# Side-chain swaps in a nanobody designed against nucleoside diphosphate kinase

The target was nucleoside diphosphate kinase from *Desulforapulum autotrophicum*.

Target sequence: MERTLSIIKPDGVKKNLIGEVVKRFQDQGIHIAALKMMQLTQKQAQGFYAVHRERPFFNSLTEFMTSGPIVVMVLEGDDVIAKNRKLMGATNFKEAEEGTIRRDFATDIEKNVVHGSDAPETAAFEIGYFFNDMEIVG

Starting nanobody, numbered sequentially along the chain: QVQLVETGGGLVQPGGSLKLSCAASGSDISFYVMGWYRQAPGKQRELVATMLYSGKITSEDSVKGRFTISRDNAKNTVYLQMNSLKPEDTAVYYCNAVKLESTLYDYWGQGTQVTVSS

Predicted structure:
């Protein structure tokens, strides 16, 4: 059973979209194996995005992700990495398909409501970053 | 996942021009934030220019107006046009690719040497 990490970003939380996002996952038969709300510290955001340390957007990205609370989830299901990314929509919300989260709610390419792992190896890293095995209830 | 090979470096006189190429294989560059970085001997690697996912180009102040990043999707290649070269531009130039949403991997070429001397 495949797993992926989902994050409702600070803009999604501020827009009161927690329930809406969770509902969309469950409507598609995606199982939520873990869920918690947290406030990232700067070091936690920098560690999560360490691959971008030399990129010009690193500071703005980590400032954004620490600007308010987030909701992190482990999603579980067949082909769930691809399913989640399809539900999220294209990063450019103006190009996202109708009915996707980003088409419906995003107003910015960078502040775009949700994050989802892009591959099995990144999913493993991201899940382990936020959850220990005891927190993933299955 | 993506392999990057830089070409086009060499020896050039001050005031001259070079065009660097970064040929990508294994994946389509349209899925990546592409960038050029450089490292002079004994110095830290520094940003030269990037093209962000949003389409925004960011360049370091020291190269603004002189260096231009561009891409050719049909050839899966990113370029750095370098004009009005100065001795302080001497460095190994590296191509980099990363997906904006990625948390684990970015990809680097092996670099191409640019030497500006009279």

All structures and binding effects described here were computed, and none is an experimental result.

## 1. p.Leu100Glu

The first candidate, p.Leu100Glu in CDR3, was predicted to bind far more weakly than the starting design, which served as the template. Leu100 had rested against target Phe57 and hydrogen-bonded to His52 through its backbone. The variant could not be placed reliably, so any cost of putting a charge beside that ring remained an inference.

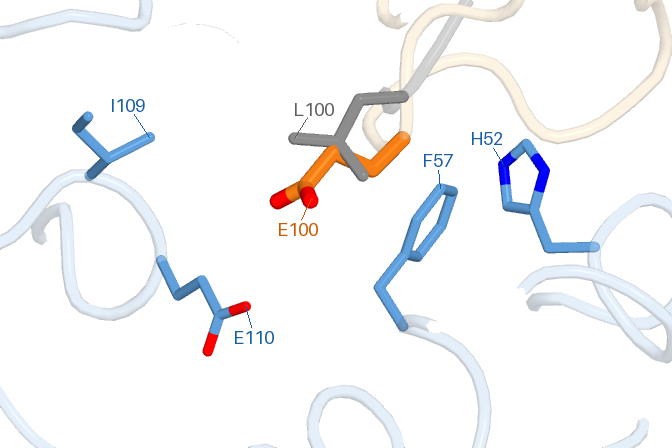
The p.Leu100Glu site with target His52, Phe57, Ile109 and Glu110, showing the old side chain in gray, the new in orange and target residues in blue. The close-ups each come from a single predicted structure, whose polar contacts are dashed; the text goes by what most predictions agree on, which may be fewer bonds.

## 2. p.Lys99Ser

The CDR3 swap p.Lys99Ser was predicted to weaken binding. Lys99 had only grazed target His52 and Asp118, whereas Ser99 made a backbone hydrogen bond to His52. The nanobody shifted, bringing its Phe31 onto target Arg85, Gly89 and Ala90 but losing contacts with target Glu54 and Pro56. Those losses apparently outweighed the gains.

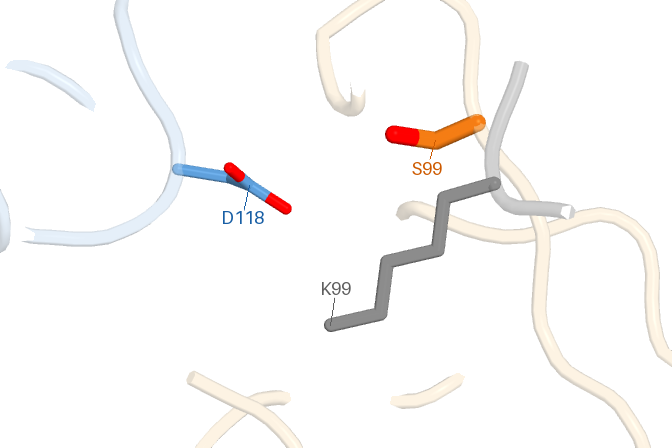
The p.Lys99Ser site with target Asp118.

## 3. p.Val33Leu + p.Leu100Val

The pair p.Val33Leu + p.Leu100Val gave a predicted loss. In CDR1, Leu33 kept valine's contact with target Phe57 but not those with Arg55. Val100 retained leucine's contacts and added target Leu61, while the binder's Leu52 and Thr58 came away from target Phe57 and Pro56, respectively. Neither swap could be blamed alone.

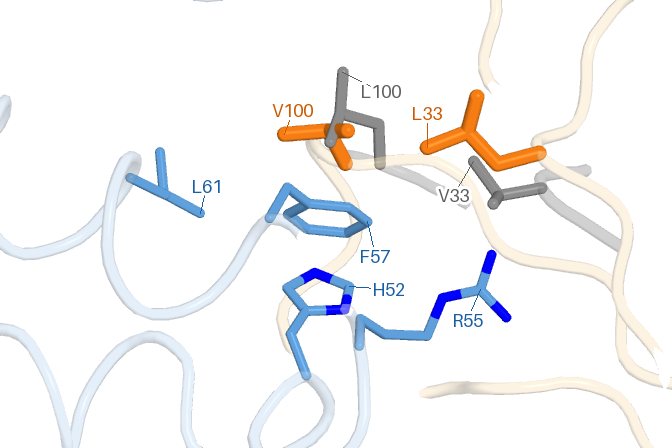
The p.Val33Leu + p.Leu100Val sites with target His52, Arg55, Phe57 and Leu61.

## 4. p.Val98Tyr

With p.Val98Tyr in CDR3, the nanobody was expected to be a much weaker binder. Val98 had sat against target His52 and Arg55, and the variant had no dependable binding orientation. This template may have lacked room for the larger ring.

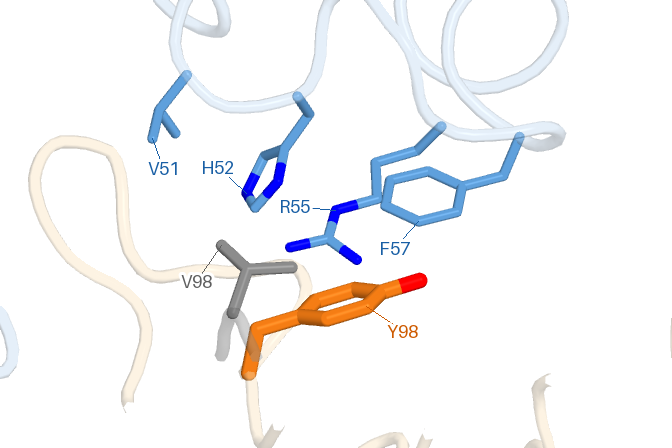
The p.Val98Tyr site with target Val51, His52, Arg55 and Phe57.

## 5. p.Asp106His

The swap p.Asp106His brought a large predicted loss. Asp106, late in CDR3, had leaned on target Val51, and the histidine variant yielded no trustworthy complex. That modest contact did not explain so large an effect.

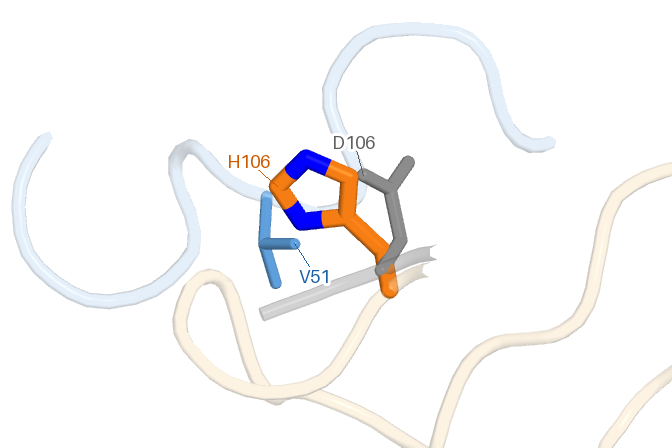
The p.Asp106His variant laid onto the template's pose, with target Val51.

## 6. p.Val33Ile

The candidate p.Val33Ile left predicted binding about the same, and the template stood. Like Leu33, Ile33 stayed on target Phe57 and gave up Arg55. Binder Leu100 and Tyr105 picked up target Glu110 and Thr122, respectively, while binder Lys99 approached the like-charged target Arg85. Position 33's hold on Arg55 thus seemed dispensable, or at least replaceable.

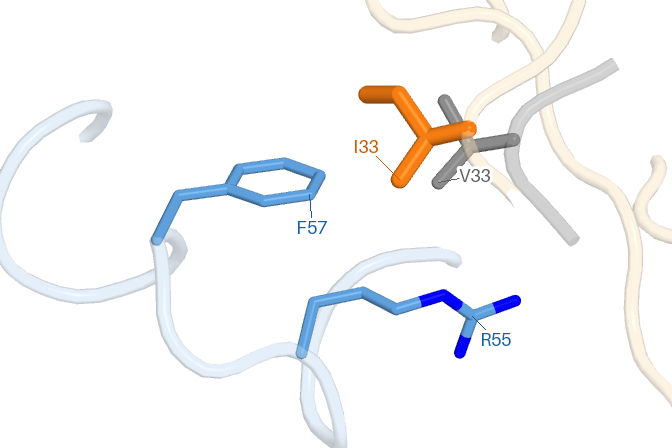
The p.Val33Ile site with target Arg55 and Phe57.

## 7. p.Lys99Ser + p.Leu100Glu

Together, p.Lys99Ser + p.Leu100Glu were predicted to strengthen binding, and this candidate became the template. Ser99 again hydrogen-bonded to target His52 through its backbone. Glu100 exchanged leucine's His52 and Phe57 contacts for a salt bridge with target Lys9 and packing against Leu61.

The nanobody shifted, giving up framework contacts with target Glu54, Arg55 and Pro56. In CDR1, Phe31 settled onto target Arg85 and Gly89, and Tyr32 hydrogen-bonded to target Asp118. Each swap alone had been a predicted loss, so the benefit belonged to the pair. Serine perhaps allowed an orientation in which glutamate could be accommodated.

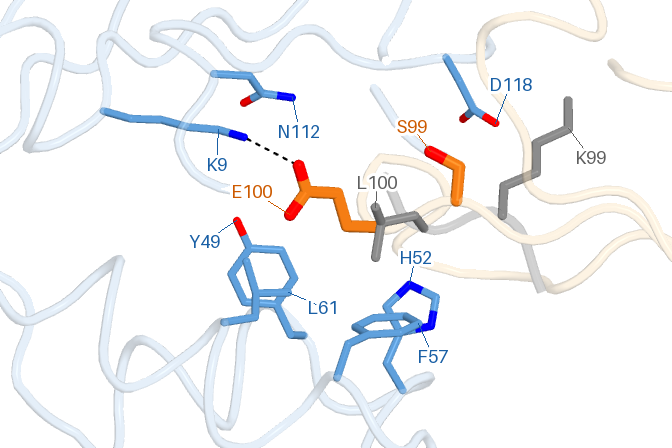
The p.Lys99Ser + p.Leu100Glu sites with target Lys9, Tyr49, His52, Phe57, Leu61, Asn112 and Asp118.

## 8. p.Phe31Ser

On the new template, p.Phe31Ser was predicted to bind far worse. Phe31 had covered target Arg85, Gly89 and Ala90 and made a backbone hydrogen bond to Thr91, which serine merely brushed. A new backbone bond from binder Glu100 to target His52 did not compensate. The broad ring probably anchored CDR1 over these small target residues.

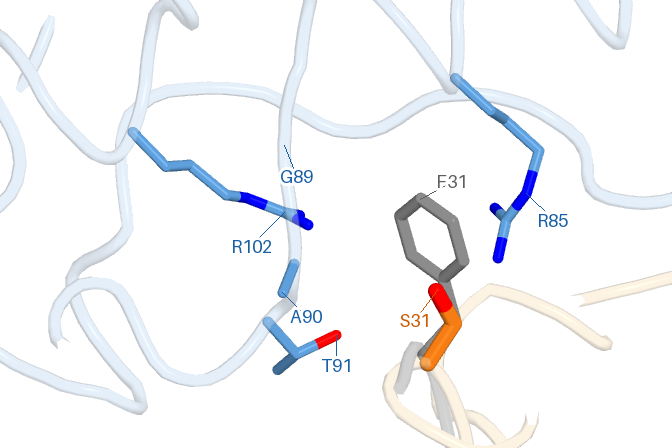
The p.Phe31Ser site with target Arg85, Gly89, Ala90, Thr91 and Arg102.

## 9. p.Tyr32Phe

Removing a CDR1 hydroxyl with p.Tyr32Phe was predicted to weaken binding. Tyr32 had hydrogen-bonded to target Asp118, which phenylalanine scarcely reached. Although binder Glu100 again gained its backbone bond to target His52, the result suggested that Asp118 needed a polar partner here.

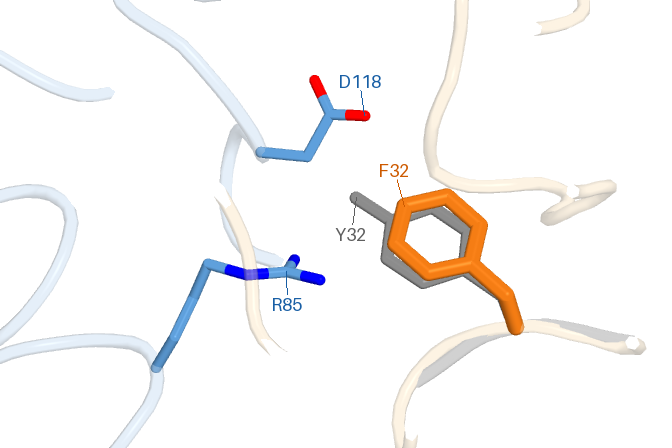
The p.Tyr32Phe site with target Arg85 and Asp118.

## 10. p.Thr103Gln

The CDR3 swap p.Thr103Gln made no appreciable predicted difference and was not kept. Glutamine reproduced threonine's packing against target Phe48, Tyr49, Phe125 and Glu126, and its hydrogen bond to Glu126. Nearby changes seemed to cancel: binder Glu100 traded target Lys9 for Phe57, and target Asp118 bonded to the backbone of binder Glu101 instead of to Ser102.

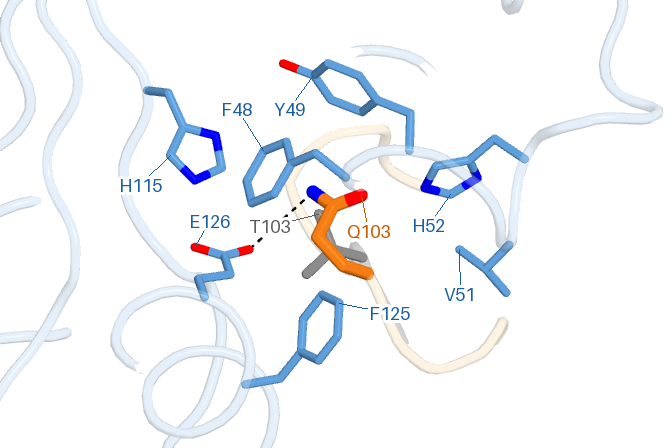
The p.Thr103Gln site with target Phe48, Tyr49, Val51, His52, His115, Phe125 and Glu126.

## 11. p.Leu104Lys

With p.Leu104Lys, the candidate was expected to be a weaker binder. Leu104 in CDR3 had nestled against Glu121, Thr122 and Phe125 on a target helix. Lysine made only glancing contact and formed no salt bridge with Glu121, suggesting that this spot rewarded nonpolar packing over complementary charge.

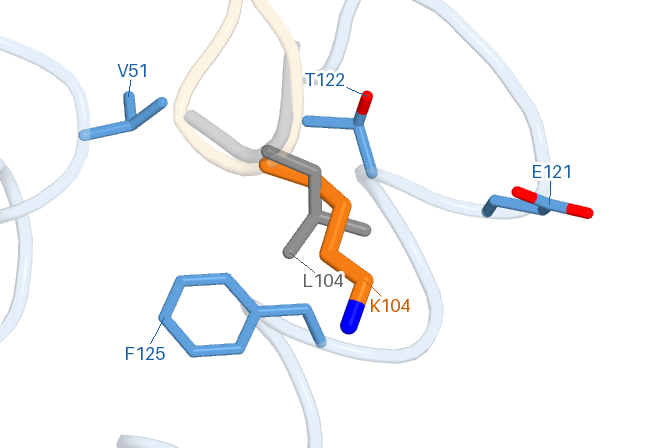
The p.Leu104Lys site with target Val51, Glu121, Thr122 and Phe125.

## 12. p.Ser102Glu

A large predicted loss followed p.Ser102Glu. Ser102 in CDR3 had hydrogen-bonded to target Asp118 and, through its backbone, to His52. Glu102 instead made a backbone bond to target Arg55, and the nanobody shifted, undoing the packing of its Phe31 on target Arg85 and Gly89 and the bond from its Tyr32 to Asp118. A longer, acidic side chain probably could not stay beside Asp118.

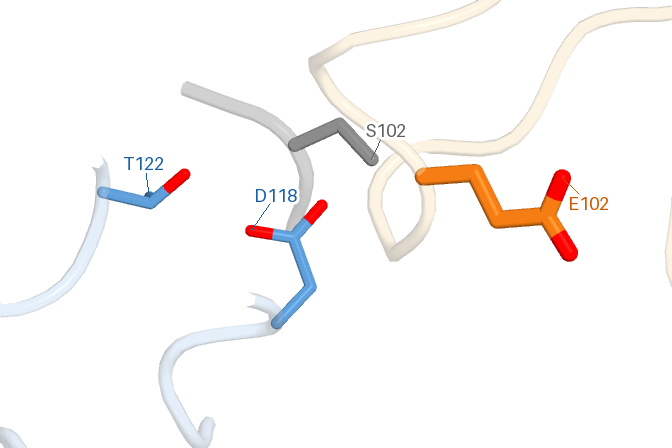
The p.Ser102Glu site with target Asp118 and Thr122.

## 13. p.Val98Tyr

Applied to the Ser99/Glu100 template, p.Val98Tyr was predicted to bind more tightly, and it was carried forward. Val98 now lay against target Arg55 and Phe57, and tyrosine kept both partners, plausibly offering them more surface. Binder Glu100 gained the backbone bond to target His52 and lost its Lys9 salt bridge, which therefore appeared inessential. The contrast with candidate 4 suggested that the shifted orientation had made room for the ring.

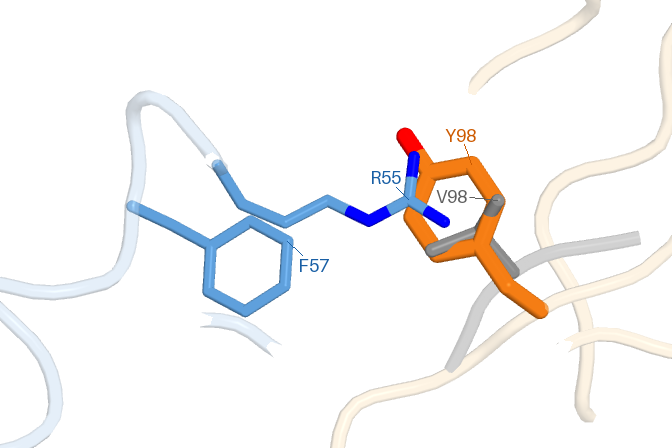
The p.Val98Tyr site with target Arg55 and Phe57.

## 14. p.Glu101Tyr + p.Thr103Tyr

The double swap p.Glu101Tyr + p.Thr103Tyr was predicted to bind far worse. Glu101 in CDR3 had formed salt bridges with target Arg85 and Arg102 and touched His115, while Thr103 had fitted against target Phe48, Phe125 and Glu126. No reliable complex emerged. Lost charge pairing at 101 and crowding at 103 were both plausible, but could not be separated.

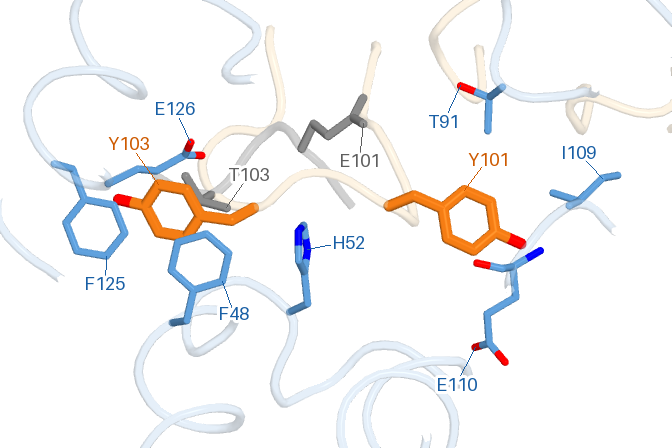
The p.Glu101Tyr + p.Thr103Tyr variant laid onto the template's pose, with target Phe48, His52, Thr91, Ile109, Glu110, Phe125 and Glu126.

## 15. p.Ser102Tyr + p.Tyr105Phe

Combining p.Ser102Tyr + p.Tyr105Phe was predicted to weaken binding greatly. Tyr102 kept the backbone bond to target His52 but pressed against Asp118 without serine's hydrogen bond. Position 105, also in CDR3, stayed marginal, going from faint contact with target Val51 and Glu121 to Val51 alone. Position 102 seemed the likelier cause given candidate 12, though neither swap was tested separately.

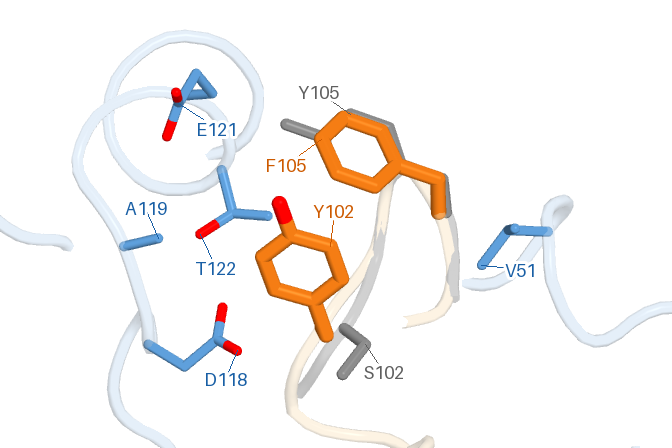
The p.Ser102Tyr + p.Tyr105Phe sites with target Val51, Asp118, Ala119, Glu121 and Thr122.

## 16. p.Tyr98Glu

The candidate p.Tyr98Glu was expected to be a weaker binder. Glutamate formed a salt bridge with target Arg55 but lost tyrosine's contact with Phe57. Covering both residues apparently mattered more than pairing with the arginine's charge.

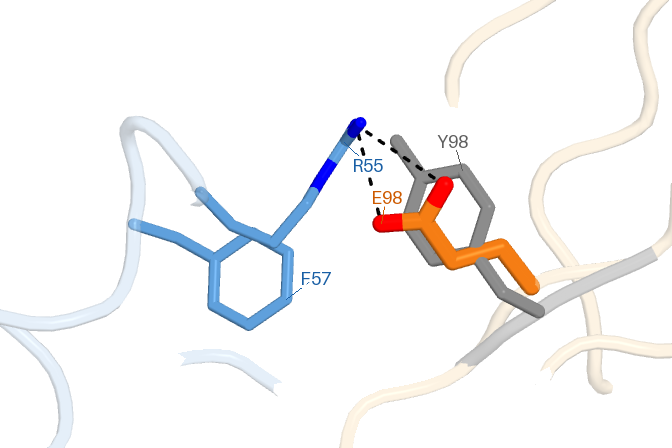
The p.Tyr98Glu site with target Arg55 and Phe57.

## 17. p.Tyr105Arg

The swap p.Tyr105Arg gave a predicted gain and entered the template. Tyr105 had only skimmed target Val51 and Glu121, whereas arginine formed a salt bridge with Glu121. Binder Thr103 also regained contact with target Tyr49. Unlike Lys104 or Glu98, this charge displaced little packing, which probably explained the benefit.

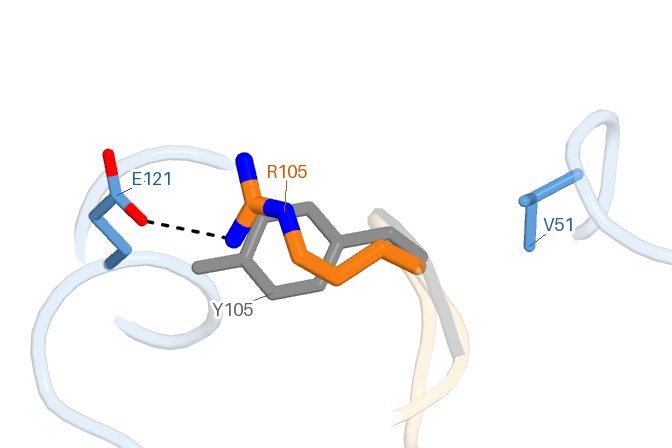
The p.Tyr105Arg site with target Val51 and Glu121.

## 18. p.Leu104Asp

With p.Leu104Asp, the nanobody was predicted to bind much more weakly. Leucine's packing on target Glu121, Thr122 and Phe125 dwindled to slight contact with Val51 and Thr122, and binder Gln1 left target Ala119. Both charges had now fared poorly here, pointing to lost hydrophobic contact. Aspartate's short reach and like charge with Glu121 may have added to the cost.

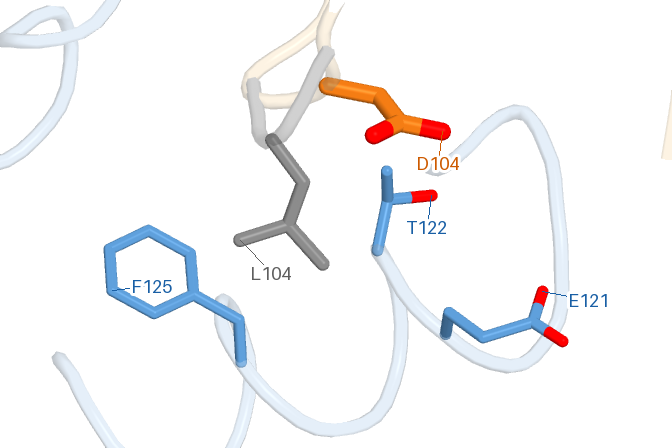
The p.Leu104Asp site with target Glu121, Thr122 and Phe125.

## The resulting design

Candidate 17 was the best overall, carrying p.Val98Tyr + p.Lys99Ser + p.Leu100Glu + p.Tyr105Arg. It was predicted to bind far more tightly than the starting nanobody, with a confidently modelled interface.

Final sequence: QVQLVETGGGLVQPGGSLKLSCAASGSDISFYVMGWYRQAPGKQRELVATMLYSGKITSEDSVKGRFTISRDNAKNTVYLQMNSLKPEDTAVYYCNAYSEESTLRDYWGQGTQVTVSS

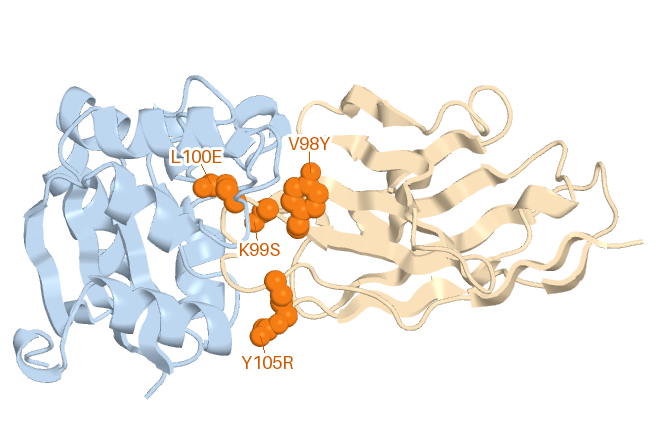
The whole final complex, with the target in pale blue, the binder in pale orange and side chains that differ from the start as orange spheres.

## What the predictions favored against this target

CDR3 carried most of the interface. The predictions favored Ser99 and Glu100 as a pair, their backbones bonding to target His52, and only with that pair an aromatic residue at 98 across target Arg55 and Phe57. Binder position 102 suited a small hydrogen-bonding residue beside target Asp118. Position 103 accepted threonine or glutamine, either of which bonded to target Glu126. Position 104 called for a hydrophobic side chain against the target helix bearing Phe125, and 105 for a positive one reaching target Glu121.

Binder Glu101 paired with target Arg85 and Arg102, and binder Asp106 finally paired with target Arg55. Both acids looked worth keeping, although the first was replaced only in a double swap and the second only in the starting design. In CDR1, the predictions favored a large ring at 31 over target Arg85, Gly89 and Ala90, and a tyrosine hydroxyl at 32 for Asp118.

They disfavored shrinking binder position 31, enlarging or acidifying 102, charging 104, and trading the ring at 98 for a salt bridge. Swaps also depended on their neighbors, so a predicted loss on one template did not rule out a gain once the binding orientation had changed.